# Reading a minibinder interface, substitution by substitution

A leucine on a helical stretch of the target sits at the heart of this site, with the binder's hydrophobic side chains gathered around it. The target is a polyketide cyclase/dehydrase/lipid transport protein from Actinomycetes, possibly a single domain of it, and the binder is a helical miniprotein of 67 residues. All structures and outcomes here come from computation, with none measured at the bench.

Target sequence: MTVLLRAIETSAPTEAVARYLTDFTTAEAWDPGTVSCRRLDEGPVRVGSRFENVSRFRGRETTLVYRLTELVPGVRVTFIGDNKTVTTIDDLHFEPLSTGCRVRYQVDFRFKGLARLAVPFLRPSLEHLADAGAARMKTVLDALPT

Starting binder: MRLTPEQQRRLKYLLGVPVRTLDDLKEAQRRIAENVTAIAEEVKRKEDEDPEFYEELVDEAERLLAQ

That leucine is the target's Leu114. Binder helix 2 lies against the target's Leu117, Ala118 and Phe121, helix 3 reaches from Leu114 to Arg60, and helix 4 offers acidic side chains to Arg116. Every substitution is in the binder, and each variant is compared with the working design, the best one so far.

## V36F and E62D

Q: I need a binder at least as good as the working design. Does V36F with E62D clear that bar?

A: No, it is predicted to fall short. On binder helix 3, Val36 rests against the target's Ala115 and Leu122, and phenylalanine extends that reach to Thr85 and Phe111. On helix 4, the shorter Asp62 gives up the salt bridge that Glu62 makes with the target's Arg116. The lost charge pair may outweigh the added packing, or the ring may be too bulky.

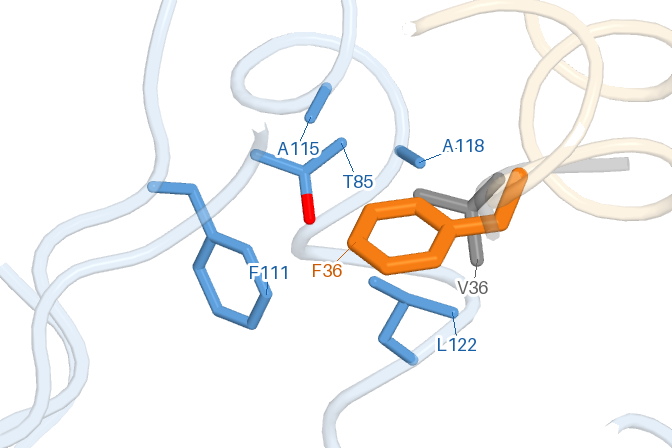
V36F beside the target's Thr85, Phe111, Ala115 and Leu122, with the old side chain gray, the new one orange and target residues blue. Only one of the repeated predictions is pictured each time, with dashes for its possible hydrogen bonds; a bond that most other predictions lack is treated as absent in the text.

## I32V

Q: What is the binding consequence of I32V?

A: Reduced binding is predicted. Ile32, on binder helix 2, spans the target's Leu114 and Leu117, while valine, one carbon smaller, reaches only Leu114. The binder's Val36 also loses touch with the target's Leu122. This hydrophobic patch seems to need the longer side chain.

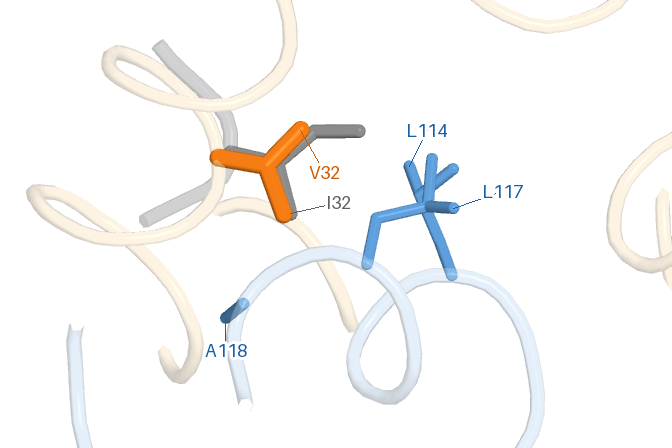
I32V with the target's Leu114, Leu117 and Ala118.

## A33K and E34D

Q: Is binding worse or better with A33K and E34D?

A: Far worse in the prediction, which finds no reliable bound arrangement. Ala33 of binder helix 2 nestles against the target's Ala118 and Phe121, whereas Glu34 only grazes Arg60. A long, charged lysine in that close, nonpolar spot is the likelier cause, although the substitutions are not tested separately.

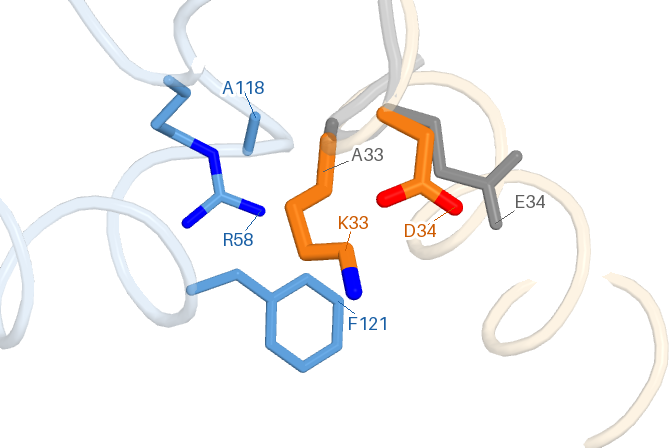
A33K and E34D near the target's Arg58, Ala118 and Phe121.

## L14Y and A33E

Q: How would L14Y with A33E change the interaction?

A: It is expected to weaken it greatly, and again the binder cannot be placed with confidence. Leu14, on binder helix 1, ordinarily leans on the target's Leu114. Glutamate puts a charge where Ala33 meets the target's Ala118 and Phe121. Either sign of charge may be unwelcome there, but the tyrosine could also contribute.

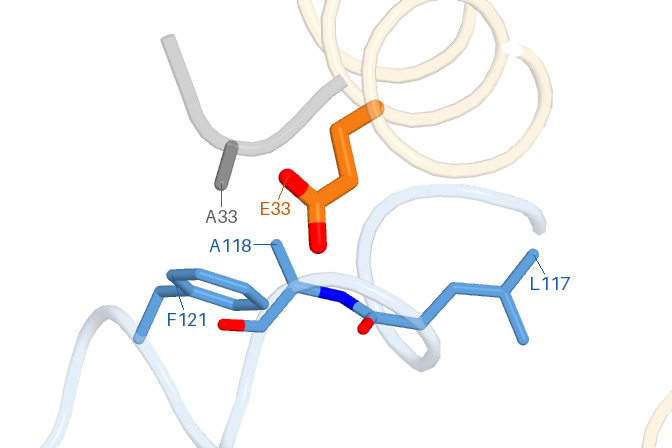
A33E, laid onto the earlier design's pose, with the target's Leu117, Ala118 and Phe121.

## A40S

Q: Would swapping the working design for A40S improve our hit?

A: Yes, it is a predicted improvement, and Ser40 is carried forward. Neither alanine nor serine at this helix 3 position touches the target consistently. Elsewhere, the binder's Ala33 gains a backbone hydrogen bond to the target's Arg58. A small shift in seating is possible, but the contacts do not show how serine would cause it.

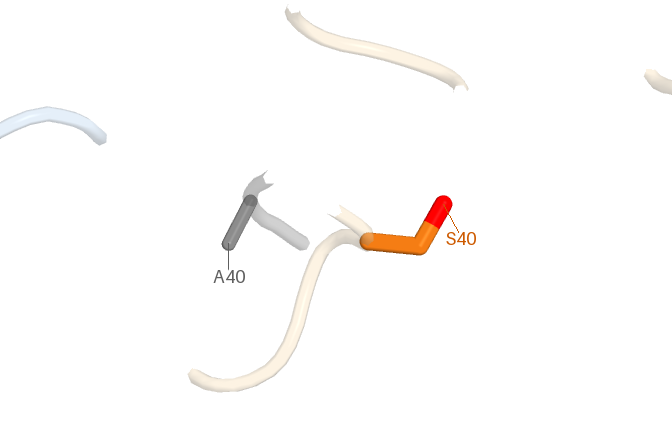
A40S, with no target residue near enough to be drawn.

## Q29Y and E56D

Q: Does Q29Y with E56D at least match the working design?

A: No, it is predicted to fall far short, with no credible bound position. Gln29, on binder helix 2, hydrogen-bonds to the backbone of the target's Leu117 and lies against Phe121. Glu56, on helix 4, has no lasting target contact, so suspicion falls on the tyrosine.

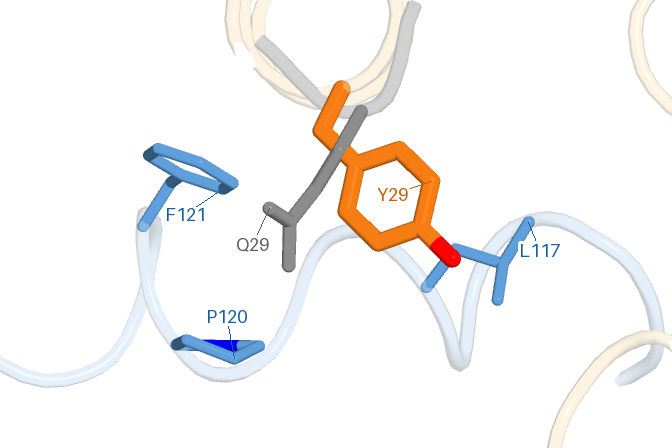
Q29Y among the target's Leu117, Pro120 and Phe121.

## Q29Y

Q: What does Q29Y alone mean for binding?

A: Sharply reduced binding is predicted, again without a trustworthy complex. The tyrosine therefore does the damage even without E56D. Glutamine's slim, flexible side chain brings an amide to the backbone of the target's Leu117, a geometry that a rigid ring probably cannot copy.

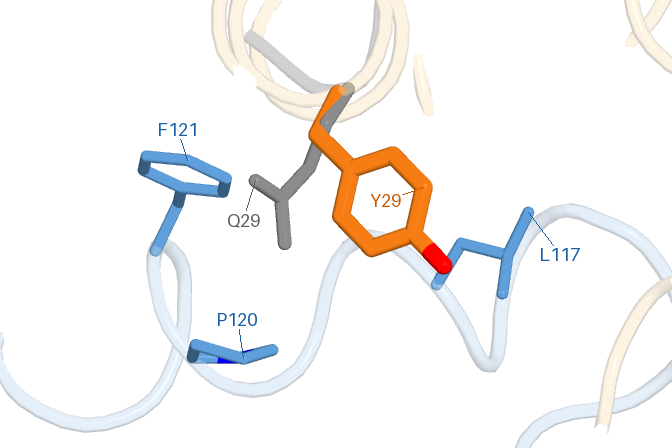
The single substitution Q29Y with the target's Leu117, Pro120 and Phe121.

## E34I

Q: Does E34I make binding worse or better?

A: Worse, as modelled. Glu34 of binder helix 2 only skims the target's Arg58 and Arg60, and isoleucine makes no consistent contact. The binder's Ala33 loses its backbone hydrogen bond to the target's Arg58, and its Thr37 leaves the target's Thr62. A β-branched residue may disturb the end of this helix.

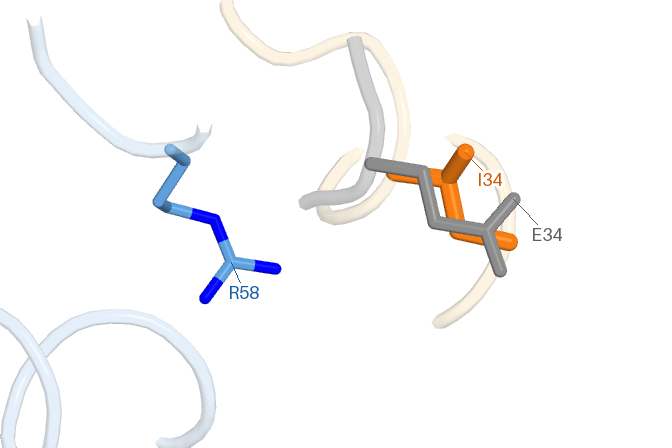
E34I near the target's Arg58.

## R30L and A33L

Q: How would R30L with A33L affect the interaction?

A: It is expected to weaken it. On binder helix 2, Leu30 keeps the contact that Arg30 has with the target's Phe121. Leu33 retains Ala118 and Phe121 and reaches Leu122, but merely presses against Arg58 instead of hydrogen-bonding to it. On helix 3, Val36 parts from the target's Ala115 and Leu122, and Thr37 from Thr62, as though the added bulk props the binder away.

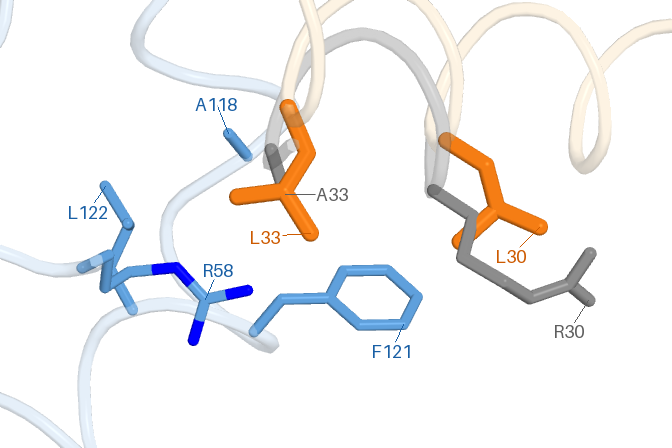
A33L and R30L with the target's Arg58, Ala118, Phe121 and Leu122.

## E41N

Q: Would moving to E41N improve our hit?

A: No, the predicted change is lateral, so Glu41 stays. Its salt bridge from binder helix 3 to the target's Lys84 becomes a hydrogen bond with asparagine, and the binder's Ala33 loses its bond to the target's Arg58. A neutral polar partner for the lysine appears sufficient at this position.

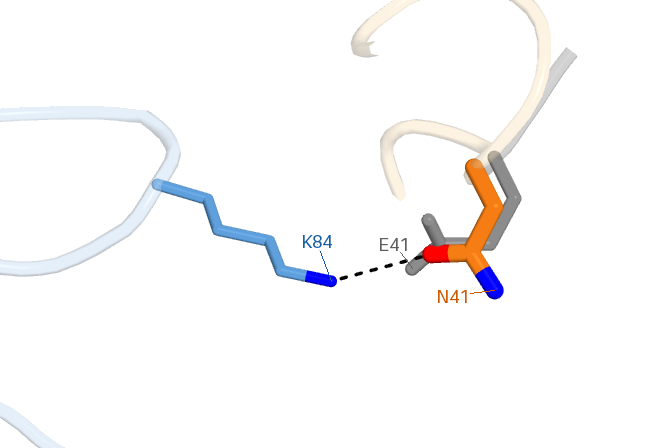
E41N beside the target's Lys84.

## E34K and D59E

Q: Is E34K with D59E at least as good as the working design?

A: Yes, it is predicted to roughly match it, though it is not adopted. Like Glu34, the binder's Lys34 only brushes the target's Arg58 and Arg60, so charge seems to matter little here. On helix 4, Glu59 loses the salt bridge that Asp59 makes with the target's Arg116, and Val58 slips off the target's Leu117, with little net effect.

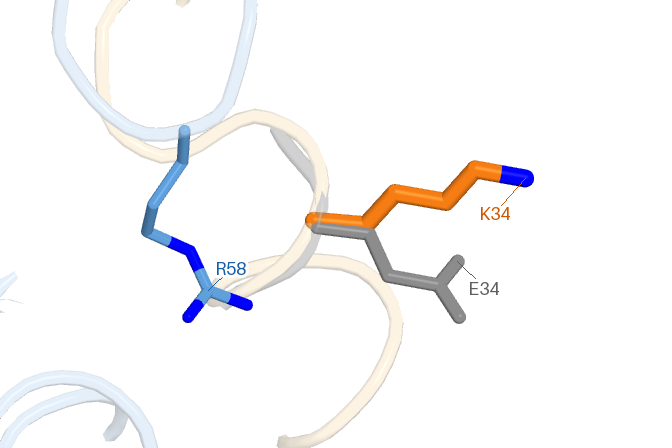
E34K near the target's Arg58.

## E34P

Q: In short, what does E34P do to binding?

A: It is predicted to reduce it. The binder's Pro34 still grazes the target's Arg60, but neighbouring Ala33 loses both the target's Arg58 and Ala118, and Thr37 loses Thr62. Proline and isoleucine both suit a helix less well than glutamate or lysine, which suggests that position 34 matters mainly for backbone shape.

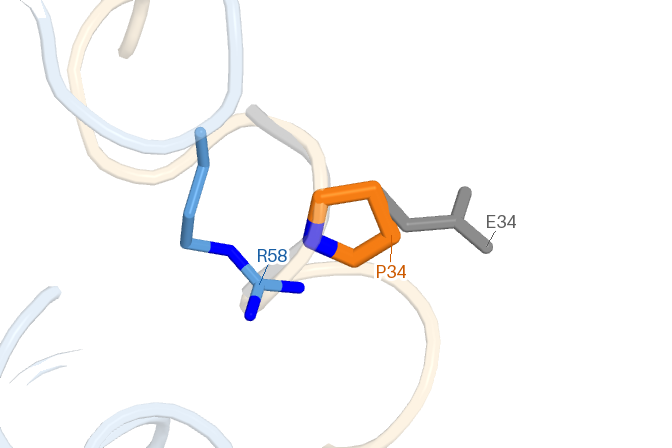
E34P with the target's Arg58.

## V36M and V58M

Q: Is binding worse or better with V36M and V58M?

A: Worse, by prediction. The binder's Met36 adds the target's Thr85 and Phe111, as phenylalanine did, while Met58 on helix 4 trades the target's Gly113 for Leu114. Binder Leu15 gains contact with Leu114, and Glu34 a backbone hydrogen bond to Arg60. However, binder Ala33 loses the target's Arg58 and Ala118, and Asn35 its hydrogen bond to Arg60. The longer side chains may unseat the interface, though neither can be blamed alone.

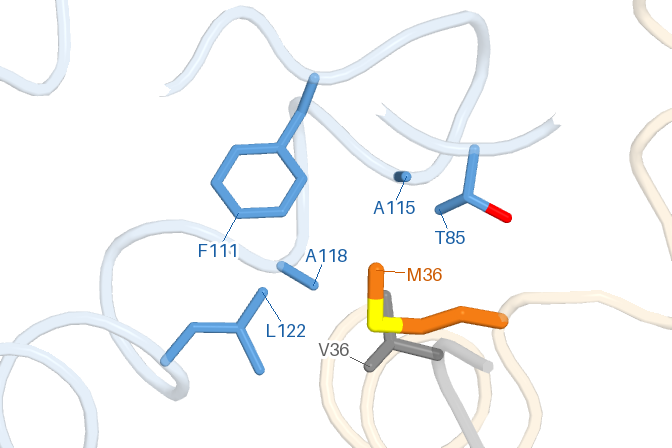
V36M among the target's Thr85, Phe111, Ala115 and Leu122.

## A33L

Q: How would A33L by itself change the interaction?

A: It is expected to weaken it. The binder's Leu33 again reaches the target's Leu122 and forfeits the backbone hydrogen bond to Arg58, and binder Arg30 comes away from the target's Phe121. Even an uncharged enlargement carries a cost, so this spot probably has room for little more than a methyl group.

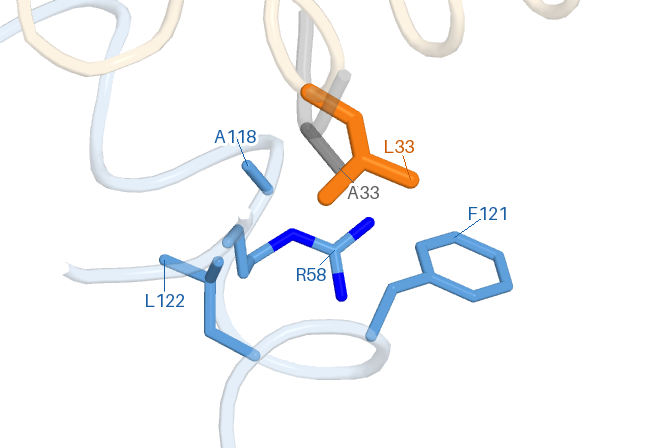
A33L with the target's Arg58, Ala118, Phe121 and Leu122.

## T37F and F53Y

Q: Would switching to T37F with F53Y improve our hit?

A: Yes, a large improvement is predicted, and both substitutions join the working design. Thr37, on binder helix 3, touches only the target's Thr62, whereas Phe37 spreads across Phe57, Arg60, Thr62 and Thr85. Binder Asn35 now rests against Arg60 instead of hydrogen-bonding to it. Position 53, on helix 4, has no regular target contact before or after. The new ring covering the target's strands is the probable source of the gain, although it is not tested alone.

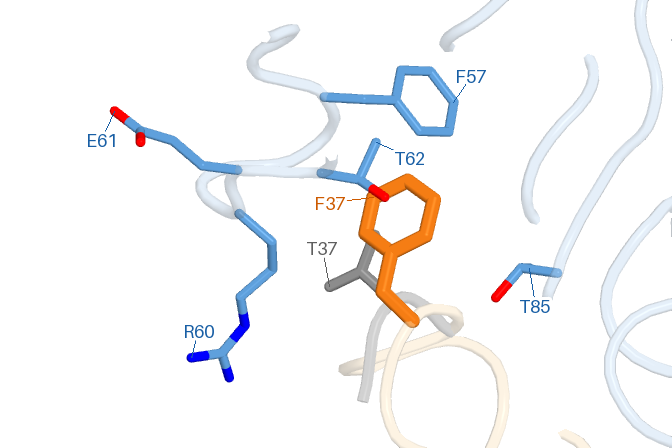
T37F against the target's Phe57, Arg60, Glu61, Thr62 and Thr85.

## Q29Y in the Phe37 background

Q: Does Q29Y clear the bar set by the updated working design?

A: No, it is predicted to fall far short. This time the binder can be placed, with Tyr29 lying against the target's Leu117, Pro120 and Phe121. The hydrogen bond to the Leu117 backbone is gone, and binder Phe37 loses the target's Arg60. Aromatic packing appears to be a poor replacement for the glutamine's polar anchor.

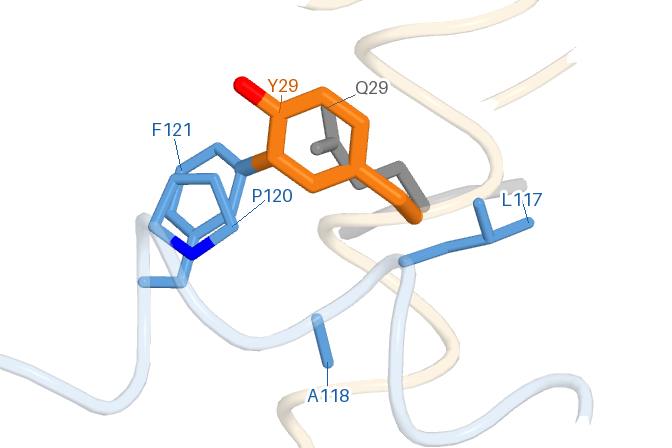
Q29Y beside the target's Leu117, Ala118, Pro120 and Phe121.

## F37P

Q: What is the consequence of F37P for binding?

A: Greatly reduced binding is predicted. The binder's Pro37 keeps only the target's Arg60, abandoning Phe57, Thr62 and Thr85. Binder Ala33 loses its bond to the target's Arg58, and Val36 loses Ala115. In return, Asn35 regains its hydrogen bond to Arg60 and Gln29 settles against Leu117. The result supports the ring's importance, though proline may also distort helix 3.

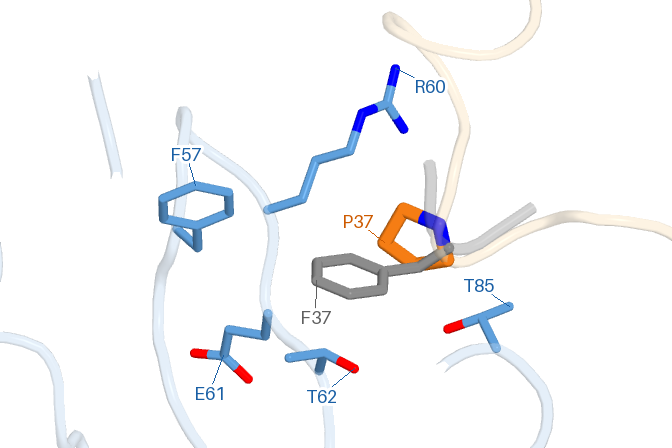
F37P with the target's Phe57, Arg60, Glu61, Thr62 and Thr85.

## E55Q

Q: Is binding worse or better with E55Q?

A: Neither; it is computed to be about the same, and Glu55 stays. Glutamine gives up the salt bridge from binder helix 4 to the target's Arg116 and hardly touches that residue. The binder's Asp59 and Glu62 remain available to the arginine, which may make this acid dispensable.

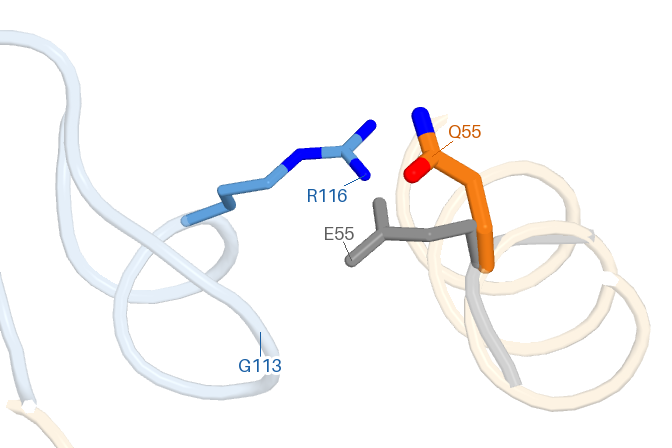
E55Q near the target's Gly113 and Arg116.

## L14Y and K44E

Q: How would L14Y with K44E change the interaction?

A: It is expected to strengthen it, and both are kept. Lys44, on binder helix 3, holds a positive charge close to the target's Lys84, and glutamate turns that pairing into a salt bridge. Tyr14 only grazes the target's Leu114, where Leu14 made firm contact. Binder Tyr54 gains a hydrogen bond to the Leu114 backbone, Val58 reaches Leu114 and Val36 reaches Phe111, while Val43 leaves Leu114 and Glu62 leaves Leu117. The charge reversal is the likelier benefit, though it is not isolated. Tolerance of Tyr14 here also points toward A33E as the trouble in their earlier pairing.

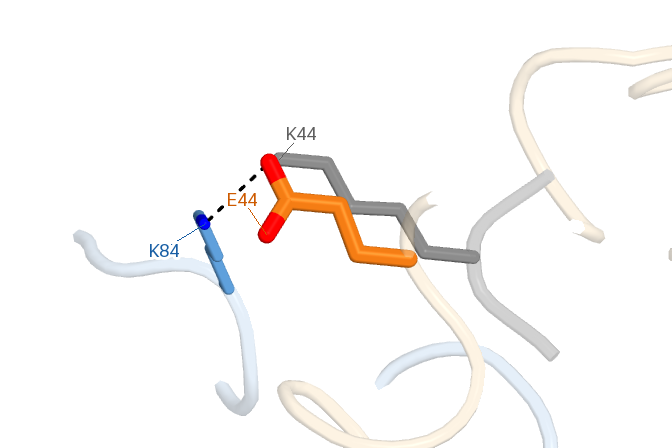
K44E beside the target's Lys84.

## The resulting design

The best design overall carries L14Y, T37F, A40S, K44E and F53Y. It is predicted to bind far better than the starting binder, with a confidently modelled interface in which Ser40 now touches the target's Lys84 and hydrogen-bonds to Thr85.

Final binder: MRLTPEQQRRLKYYLGVPVRTLDDLKEAQRRIAENVFAISEEVERKEDEDPEYYEELVDEAERLLAQ

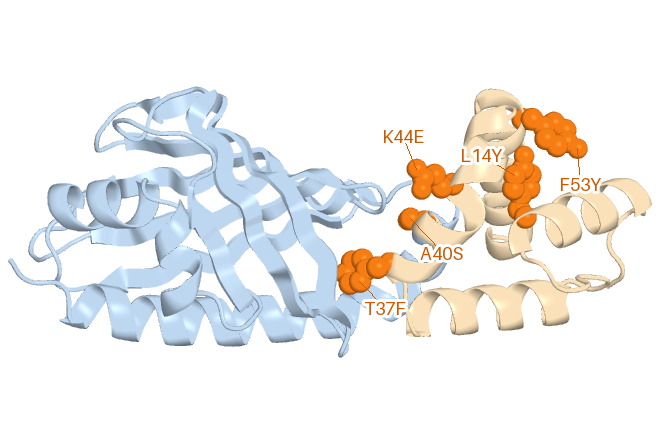
The whole final complex, with the target pale blue, the binder pale orange and the side chains that differ from the start shown as orange spheres.

## What this target wants

On the target's helical patch, from Leu114 to Leu122, the predictions favor a close fit. Binder position 29 wants glutamine for its hydrogen bond to the Leu117 backbone, and position 33 a small alanine beside Phe121. Isoleucine is preferred to valine at 32. Valines at 36 and 58, with Ile39 and Tyr54, complete the packing around the target's Leu114 and Ala115.

Over the target's strands, the predictions favor an aromatic ring at binder position 37. Near the target's Lys84 and Thr85, they favor serine at 40 and an acid at 44. Acids on helix 4 complement the target's Arg116, although the salt bridge from 55, and apparently that from 59, can be given up individually.

They disfavor tyrosine at binder position 29, bulk or charge at 33, isoleucine or proline at 34, and proline at 37. Larger residues at 36, tried only alongside other substitutions, touch more of the target without improving predicted binding.